Interviewer: The target is a SpoOB alpha-helical domain-containing protein from Bacillaceae.

Target sequence: MEYHEVMTLLGFTRHEWMNRLQLLHSYSKLGKDEKVQEKIEEAIYLADEERKLSNLNIPETFVWILSFNWTYSQFRIKFHVEESIPKIWEYDKRIRENLEAVVDALSESAQEMELYEGLLHVKTREEEPVIEMSFVGTFTGWNNLQLIGQKDYVREVKIESLPEKKSRCTIVLACNI

Starting minibinder: MRILLLLRAMAMAAGDPERVLEYVEEYYEEAKKNPGEVSWDGLELIEDIAEMIKDEDIRQRILDVRKRIIGLL

Modelled complex:
């Protein structure tokens, strides 16, 4: 990675932390103590999940996950990394490419003026290391995602109807092939 | 930096709905210049401030500007 790219990534990270601090200050001024507590707990949780993700030794995937929120402007993720994930470092590039393909297909179904909240969960499923992604929102269609679901690295695609014409899309990707 | 200062200014002005609306409109103008600096947490803060405003007309106008900001993303 070139020094210029590292400097840019550090700049994005600094901007994210300054944003969190400014929000804490703002909610404190509004007297919304429960929101302040919530945002502090979210920041602590994120820092610990980032540590666990770093320990997996998957640098391409690590950077992809940390940079997600500025790559996909209509999508926001939080992530969770389970303890004791099997070693997956050999598959780093494939994992990153597969995640990109899935999210690119999903983003083609995004509506204008909609925000999609997501969770990315690195876990073990029946002794297999997987990444499970879920996104909630109103989608225009599922054709591209159905095509991605035929890939050998996609273990599951589940679409659930939610109130207010929203859907939850859950995709499970293998991390060992 | 200026976009983050506008979020704080909105919070500090919460007792003055018209002032809040002015800051939200300034935030929109800054967001047009730098869409990448818009945060989802900032959009949530704007909504939370709007919900504190009793003046229904001003509250709705703030929420309408918020929708326009989302349209920039």
């Amino acid at each position: 990675m070139e020094y210029h790219e590292v400097m840019t990534l550090l700049g994005f990270t600094r901007h994210e932390w300054m944003n969190r601090l400014q929000l804490l200050h703002s909610y404190s001024k509004l007297g919304k103590d429960e929101k302040v507590q919530e945002k502090i707990e979210e920041a602590i949780y994120l820092a610990d999940e980032e540590r666990k993700l770093s320990n997996l030794n998957i640098p391409e995937t690590f950077v992809w996950i940390l940079s997600f929120n500025w790559t996909y402007s209509q999508f926001r993720i939080k992530f969770h990394v389970e303890e004791s994930i099997p070693k997956i470092w050999e598959y780093d590039k494939r994992i990153r490419e597969n995640l990109e393909a899935v999210v690119d297909a999903l983003s083609e179904s995004a509506q204008e003026m909609e925000l999609y909240e997501g969770l990315l969960h690195v876990k073990t499923r029946e002794e297999e290391p997987v990444i499970e992604m879920s996104f909630v929102g109103t989608f225009t269609g599922w054709n591209n995602l159905q095509l991605i679901g035929q890939k050998d690295y996609v273990r599951e695609v589940k679409i659930e109807s939610l109130p207010e014409k929203k859907s939850r899309c859950t995709i499970v990707l293998a991390c060992n092939i | 930096m200026r976009i983050l200062l506008l979020l704080r200014a909105m919070a500090m002005a919460a007792g003055d709905p018209e002032r809040v609306l002015e800051y939200v409109e300034e935030y929109y103008e800054e967001a047009k210049k730098n869409p990448g600096e818009v945060s989802w947490d900032g959009l949530e803060l704007i909504e939370d401030i709007a919900e504190m405003i009793k003046d229904e007309d001003i509250r709705q106008r703030i929420l309408d500007v918020r929708k326009r900001i989302i349209g920039l993303l």

Designer: Every structure and binding outcome here is a computed prediction, not a measurement.

Interviewer: True or false: the binder's Leu73→Phe mutant would outperform the starting design.

Designer: True, by a wide predicted margin. Leu73, at the binder's tail, only grazes target Ser73 and Leu115. Phe73 rests against Leu115 and makes a backbone hydrogen bond to target Gln74. Binder loop residues Pro35 and Val38 also gain backbone hydrogen bonds to target Arg76, so the ring may help seat both tail and loop. This becomes the working design.

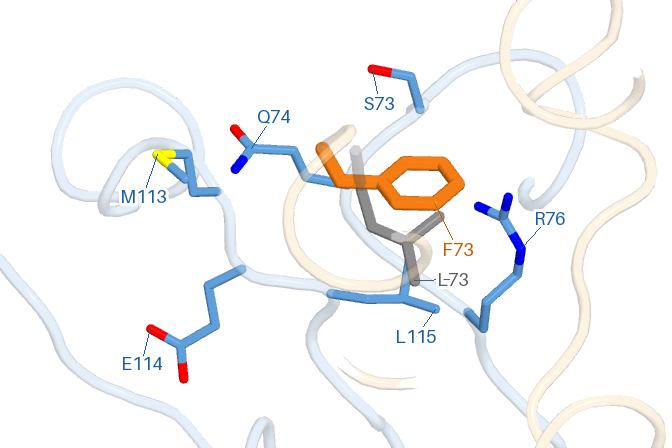
Leu73→Phe near target Gln74, Arg76 and Leu115, with the old binder laid onto the new pose, the old side chain gray, the new one orange and target residues blue. These views use one predicted model apiece and draw its polar contacts as dashes; the description keeps to bonds found in a majority of the models.

Interviewer: Does Glu44→Pro impair binding?

Designer: Yes, predicted binding is severely impaired. Glu44, in the binder's third helix, forms salt bridges with target Lys35 and Lys39, while the mutant has no reliable placement. Proline removes the charge and probably distorts the helix.

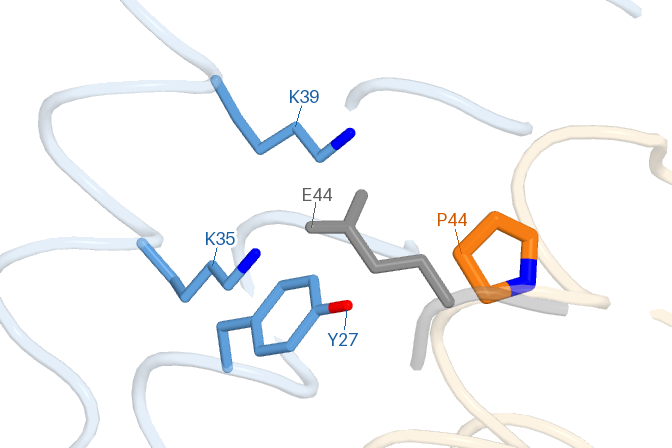
Glu44→Pro beside target Tyr27, Lys35 and Lys39.

Interviewer: Which way does affinity move with Asp41→Ser?

Designer: Downward, in the prediction. Asp41, on the same helix, touches target Leu23 and pairs with Lys39. Serine only brushes Leu23. Losing the salt bridge seems to outweigh any relief from the negative charge of nearby target Glu42.

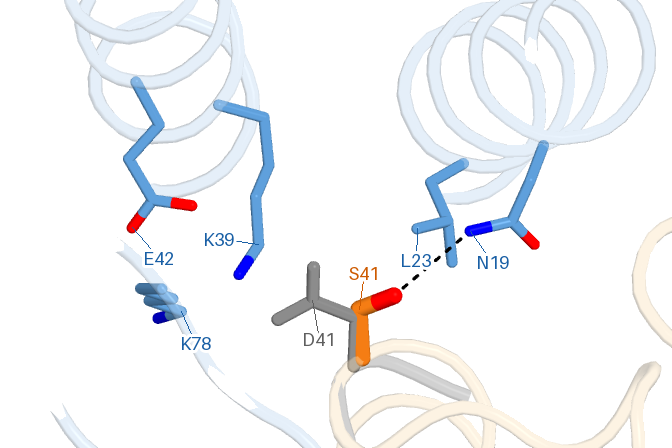
Asp41→Ser with target Leu23, Lys39 and Glu42.

Interviewer: Does Leu4→Val + Ala11→Leu + Glu44→Gln compromise binding relative to the working design?

Designer: Yes, the predicted loss is large, and no dependable complex emerges. In the binder's first helix, Leu4 normally meets target Met18 and Asn19, and Ala11 meets Ser26 and Leu30. Crowding at position 11 or losing Glu44's salt bridges could be responsible, but the effects cannot be separated.

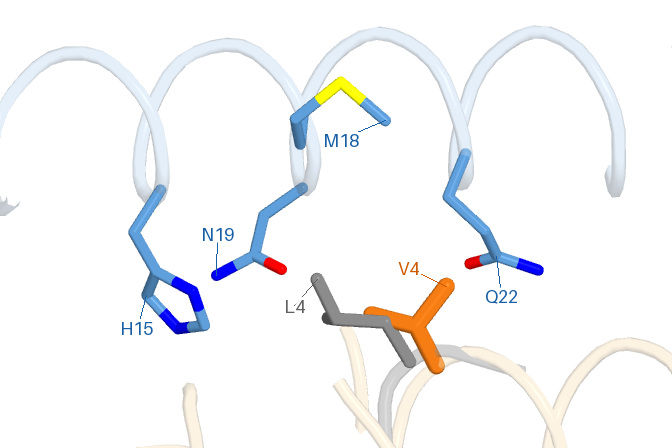
Leu4→Val among target His15, Met18, Asn19 and Gln22.

Interviewer: Could Asp48→Glu boost binding?

Designer: No, it is expected to reduce it. Asp48, in the third helix, hydrogen-bonds to target Tyr27 and pairs with Lys35. Glutamate still touches both and adds a salt bridge to target Lys32, but loses the hydrogen bond. The shorter side chain's fit apparently matters more than another charge pair.

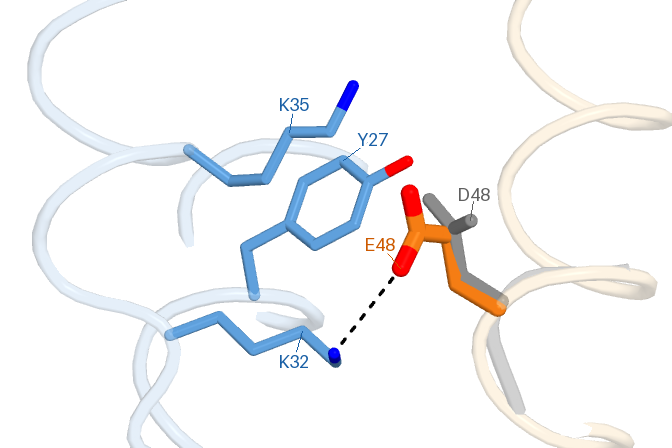
Asp48→Glu with target Tyr27, Lys32 and Lys35.

Interviewer: Does the binder bind better with Met52→Phe?

Designer: No, it is predicted to bind far worse. Met52, further along that helix, lies against target Leu30 and Lys32, whereas phenylalanine keeps only Lys32. A rigid ring may be unable to follow this surface as flexible methionine does.

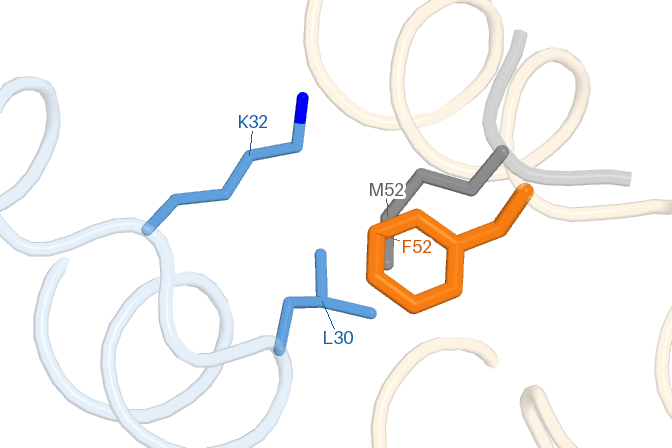
Met52→Phe beside target Leu30 and Lys32.

Interviewer: True or false: Asp41→Tyr + Gly71→Val + Phe73→Leu would outperform the working design.

Designer: False, it is predicted to fall far short, with no trustworthy pose. It removes the charge that pairs with target Lys39, enlarges a fourth-helix glycine that skims target Met113, and undoes Phe73. The earlier mutants make positions 41 and 73 plausible causes, while the valine's share is unknown.

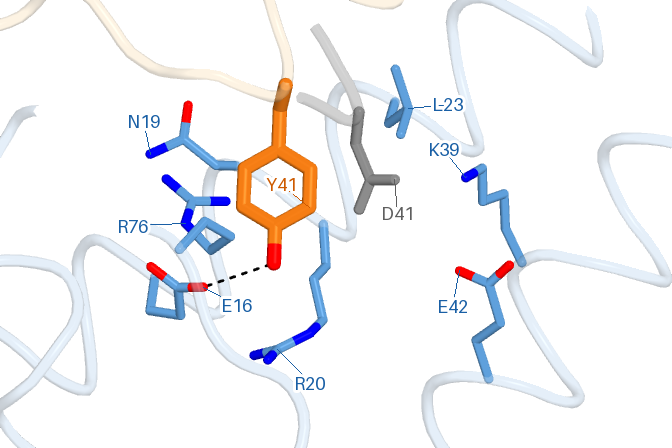
Asp41→Tyr near target Leu23, Lys39, Glu42 and Arg76.

Interviewer: Does Leu4→Gln + Trp40→Leu + Phe73→His impair binding?

Designer: No, predicted binding stays about the same. Gln4 keeps target Asn19 but loses Met18. Leu40, in the third helix, meets target Arg76, Leu115 and Glu117 as tryptophan does. His73 preserves the Gln74 backbone bond and Leu115 contact, suggesting that another flat ring can serve. With no gain, the working design still carries only Leu73→Phe.

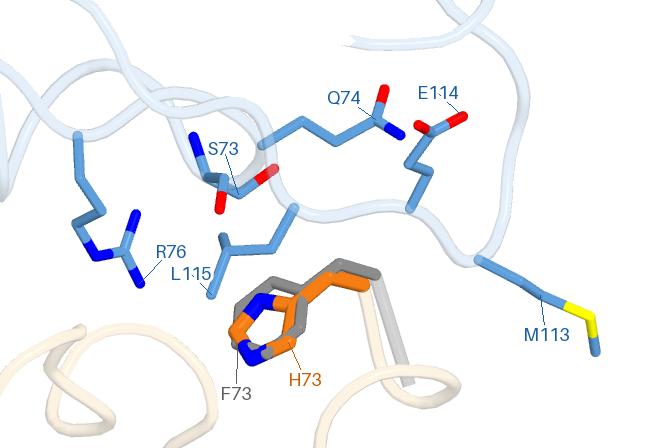
Phe73→His near target Gln74, Arg76 and Leu115.

Interviewer: Where does affinity go with Val38→Ile?

Designer: Sharply downward, as modelled. Binder positions 38 and 35 both lose their backbone bonds to target Arg76, and isoleucine merely grazes Leu115. The first helix also loses contact with target Met18 and His25, despite third-helix gains at Tyr27 and Lys32. A little extra bulk in the loop seems to shift the whole binder.

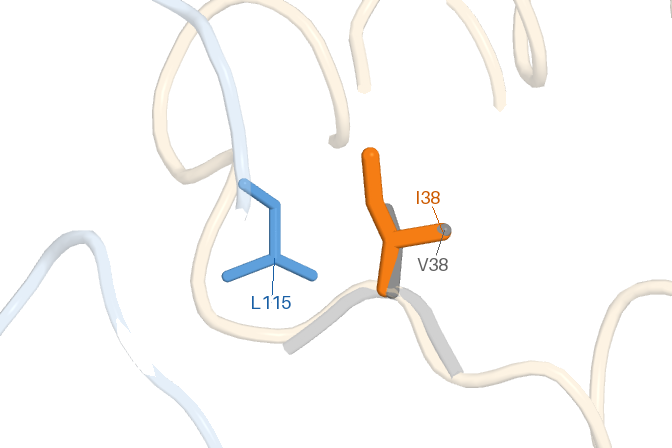
Val38→Ile near target Leu115, with the old binder laid onto the new pose.

Interviewer: Does Val38→Tyr compromise binding?

Designer: Yes, heavily, according to the prediction. The mutant cannot be placed with confidence, so its contacts are unknown. Together with isoleucine, it suggests that the loop has little spare room when bonded to target Arg76.

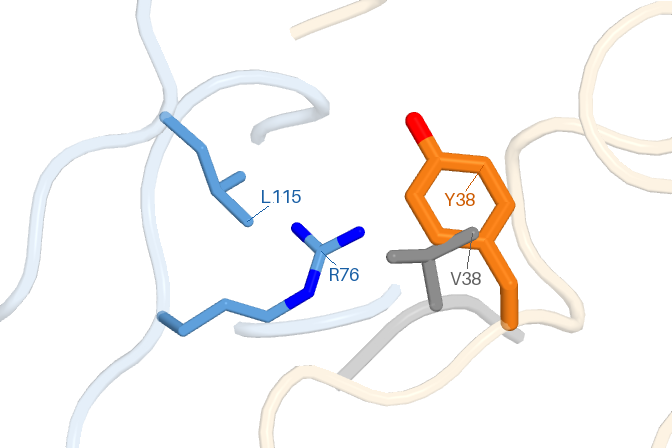
Val38→Tyr near target Arg76 and Leu115, with the mutant laid onto the earlier design's pose.

Interviewer: Could Ala11→Met strengthen binding?

Designer: No, a steep drop is predicted, and the bound arrangement is uncertain. Alanine's methyl group already sits against target Ser26 and Leu30, so a long side chain probably crowds the helices. That also fits the earlier mutant containing Leu11.

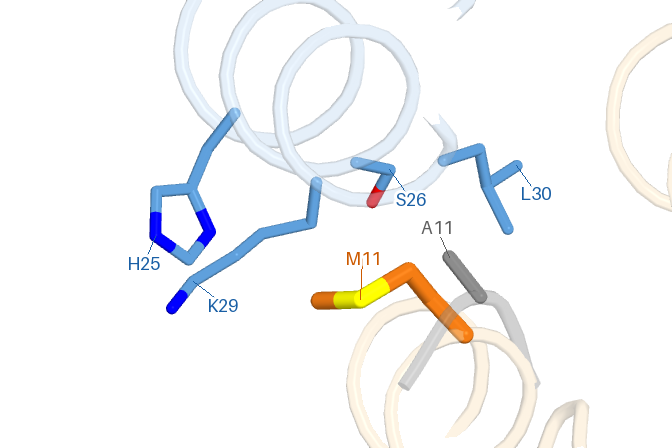
Ala11→Met with target His25, Ser26, Lys29 and Leu30.

Interviewer: Is binding better with Phe73→Met?

Designer: No, it is computed to be much worse. Methionine still touches target Leu115, but the backbone bond moves from Gln74 to Leu115. Binder Pro35, Val38 and Trp40 all lose target Arg76, although Trp40 gains a hydrogen bond to Glu117. Like leucine, this ringless side chain seems unable to seat the loop.

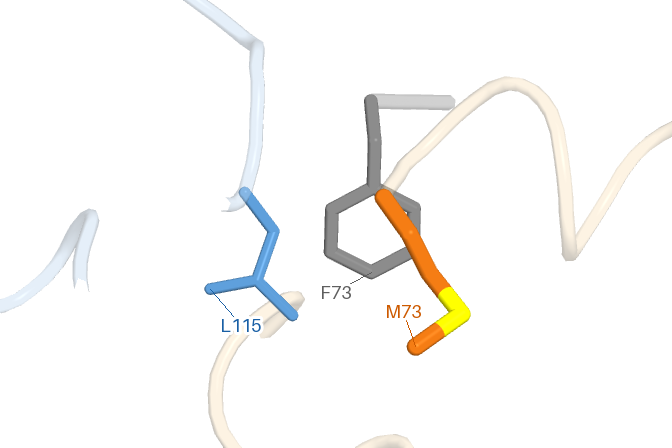
Phe73→Met near target Leu115, with the old binder laid onto the new pose.

Interviewer: True or false: Phe73→Tyr would beat the working design.

Designer: False, it is predicted to underperform. Tyrosine keeps the contact with target Leu115 but loses the backbone bond to Gln74. A ring alone appears insufficient, and the added hydroxyl may nudge the tail out of position.

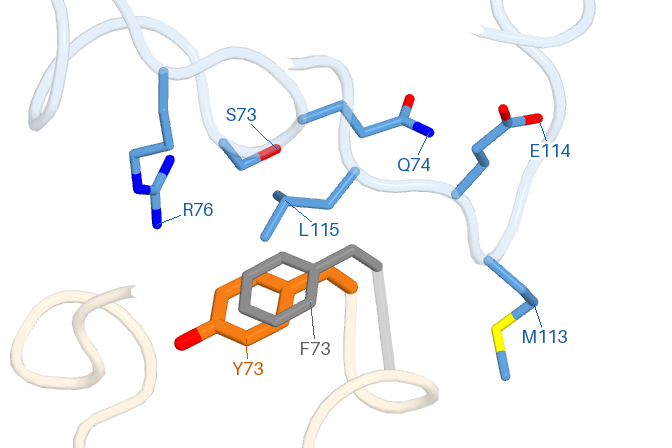
Phe73→Tyr near target Gln74, Arg76 and Leu115.

Interviewer: Does Gly42→Phe impair binding?

Designer: Yes, modelled binding suffers greatly. Gly42, in the third helix, hardly reaches target Leu23. Phenylalanine finds target Asn19, and other contacts appear at Gln22 and Glu117, but the backbone bonds to Arg76 and Gln74 vanish. The ring may lever the binder away from those anchors.

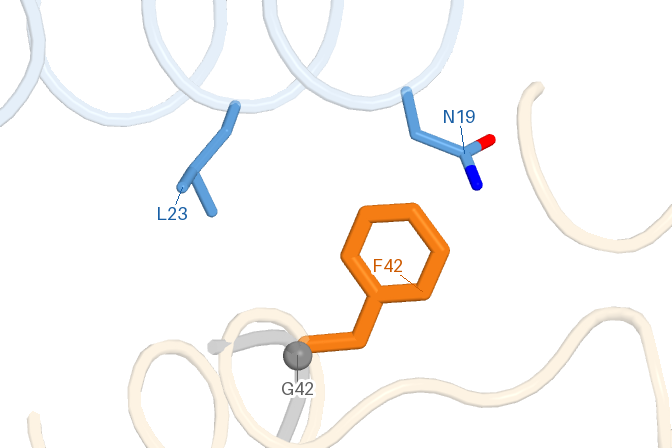
Gly42→Phe beside target Asn19 and Leu23.

Interviewer: Which way does affinity move with Leu4→Lys + Leu7→Tyr + Met12→Asp?

Designer: Upward, by prediction, and all three first-helix edits join the working design. Lys4 gives up target Met18 but hydrogen-bonds to His15 and lies along Asn19 and Gln22, despite positive Arg14 nearby. Where Leu7 only skims target Asn19 and Ser26, Tyr7 rests on Leu23 and makes a backbone hydrogen bond with Ser26. Asp12 turns a simple contact with target Lys29 into a salt bridge.

Elsewhere, binder Arg8 gains a backbone bond with target Ser26, and binder Asp41 trades its Leu23 contact for a salt bridge to target Lys78. Polar groups seem to suit this largely polar helix face, though no single edit can take the credit.

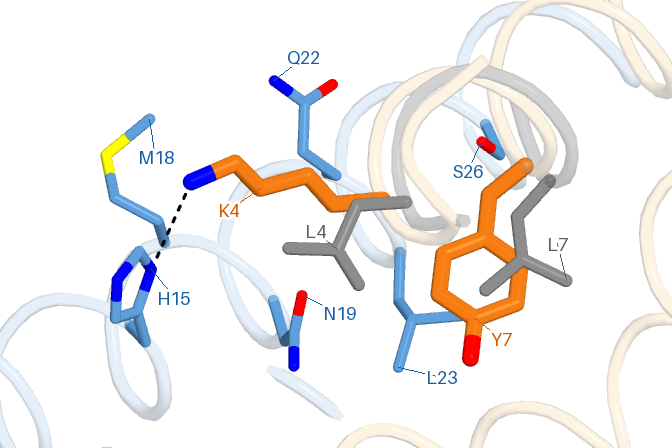
Leu4→Lys + Leu7→Tyr with target His15, Asn19, Gln22, Leu23 and Ser26.

Interviewer: Does Tyr7→Ser + Val38→Met + Met52→Tyr compromise that design?

Designer: Yes, predicted binding falls steeply, leaving no credible pose. The edits remove the ring on target Leu23, enlarge the loop residue bonded to Arg76, and put a ring beside Leu30 and Lys32. The latter two echo earlier losses, but the blame cannot be divided.

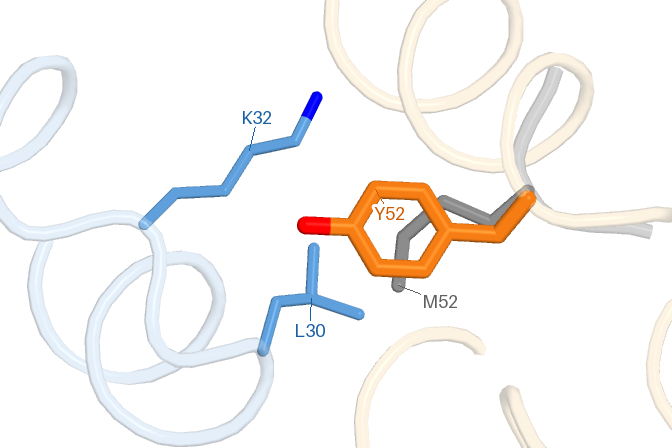
Met52→Tyr beside target Leu30 and Lys32.

Interviewer: Could Leu45→Phe boost binding?

Designer: Yes, it is expected to, and the edit is kept. Leu45, in the third helix, sits against target Leu23, Ser26 and Tyr27. Phenylalanine retains these and also reaches Leu30, probably covering this mostly hydrophobic patch more fully.

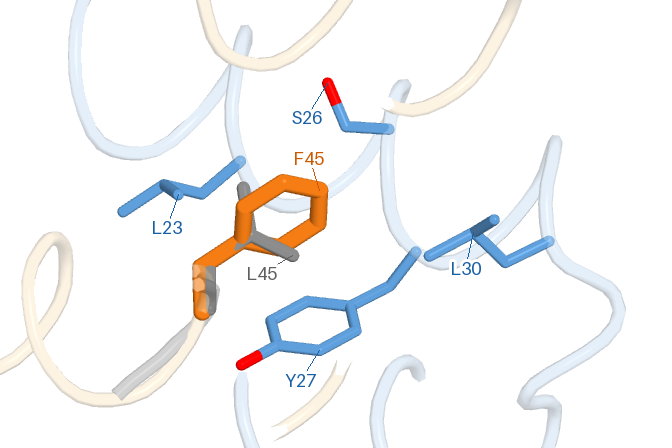
Leu45→Phe with target Leu23, Ser26, Tyr27 and Leu30.

Interviewer: Which design is best overall?

Designer: The one carrying Leu4→Lys + Leu7→Tyr + Met12→Asp + Leu45→Phe + Leu73→Phe. It is predicted to bind far better than the start, with a confidently modelled interface.

Final sequence: MRIKLLYRAMADAAGDPERVLEYVEEYYEEAKKNPGEVSWDGLEFIEDIAEMIKDEDIRQRILDVRKRIIGLF

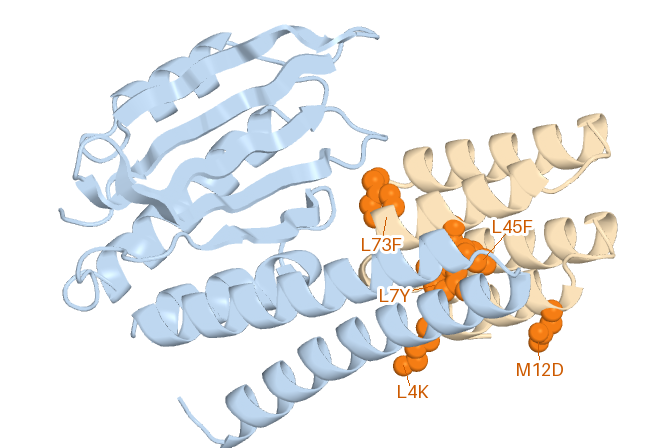
The whole final complex, with the target pale blue, the binder pale orange and side chains that differ from the start as orange spheres.

Interviewer: What does this target want from a binder?

Designer: The predictions favor hydrophobic cover over target Leu23, Tyr27 and Leu30, supplied by binder Tyr7, Phe45, Ile49 and a flexible Met52. Around that patch, they favor acidic residues facing the target's lysines: Asp12, Asp41, Glu44 and Asp48, the last being the length that bonds to Tyr27. Binder Lys4 adds a hydrogen bond to target His15, though it is supported only as a set with Tyr7 and Asp12.

They also favor a second anchor, with binder Phe73 and Trp40 against target Leu115 and backbone bonds to Gln74 and Arg76. His73 and Leu40 appear tolerated in one combination. They disfavor leucine, methionine or tyrosine at binder position 73, proline at 44, a ring at 52, and added bulk at Ala11, Val38 or Gly42.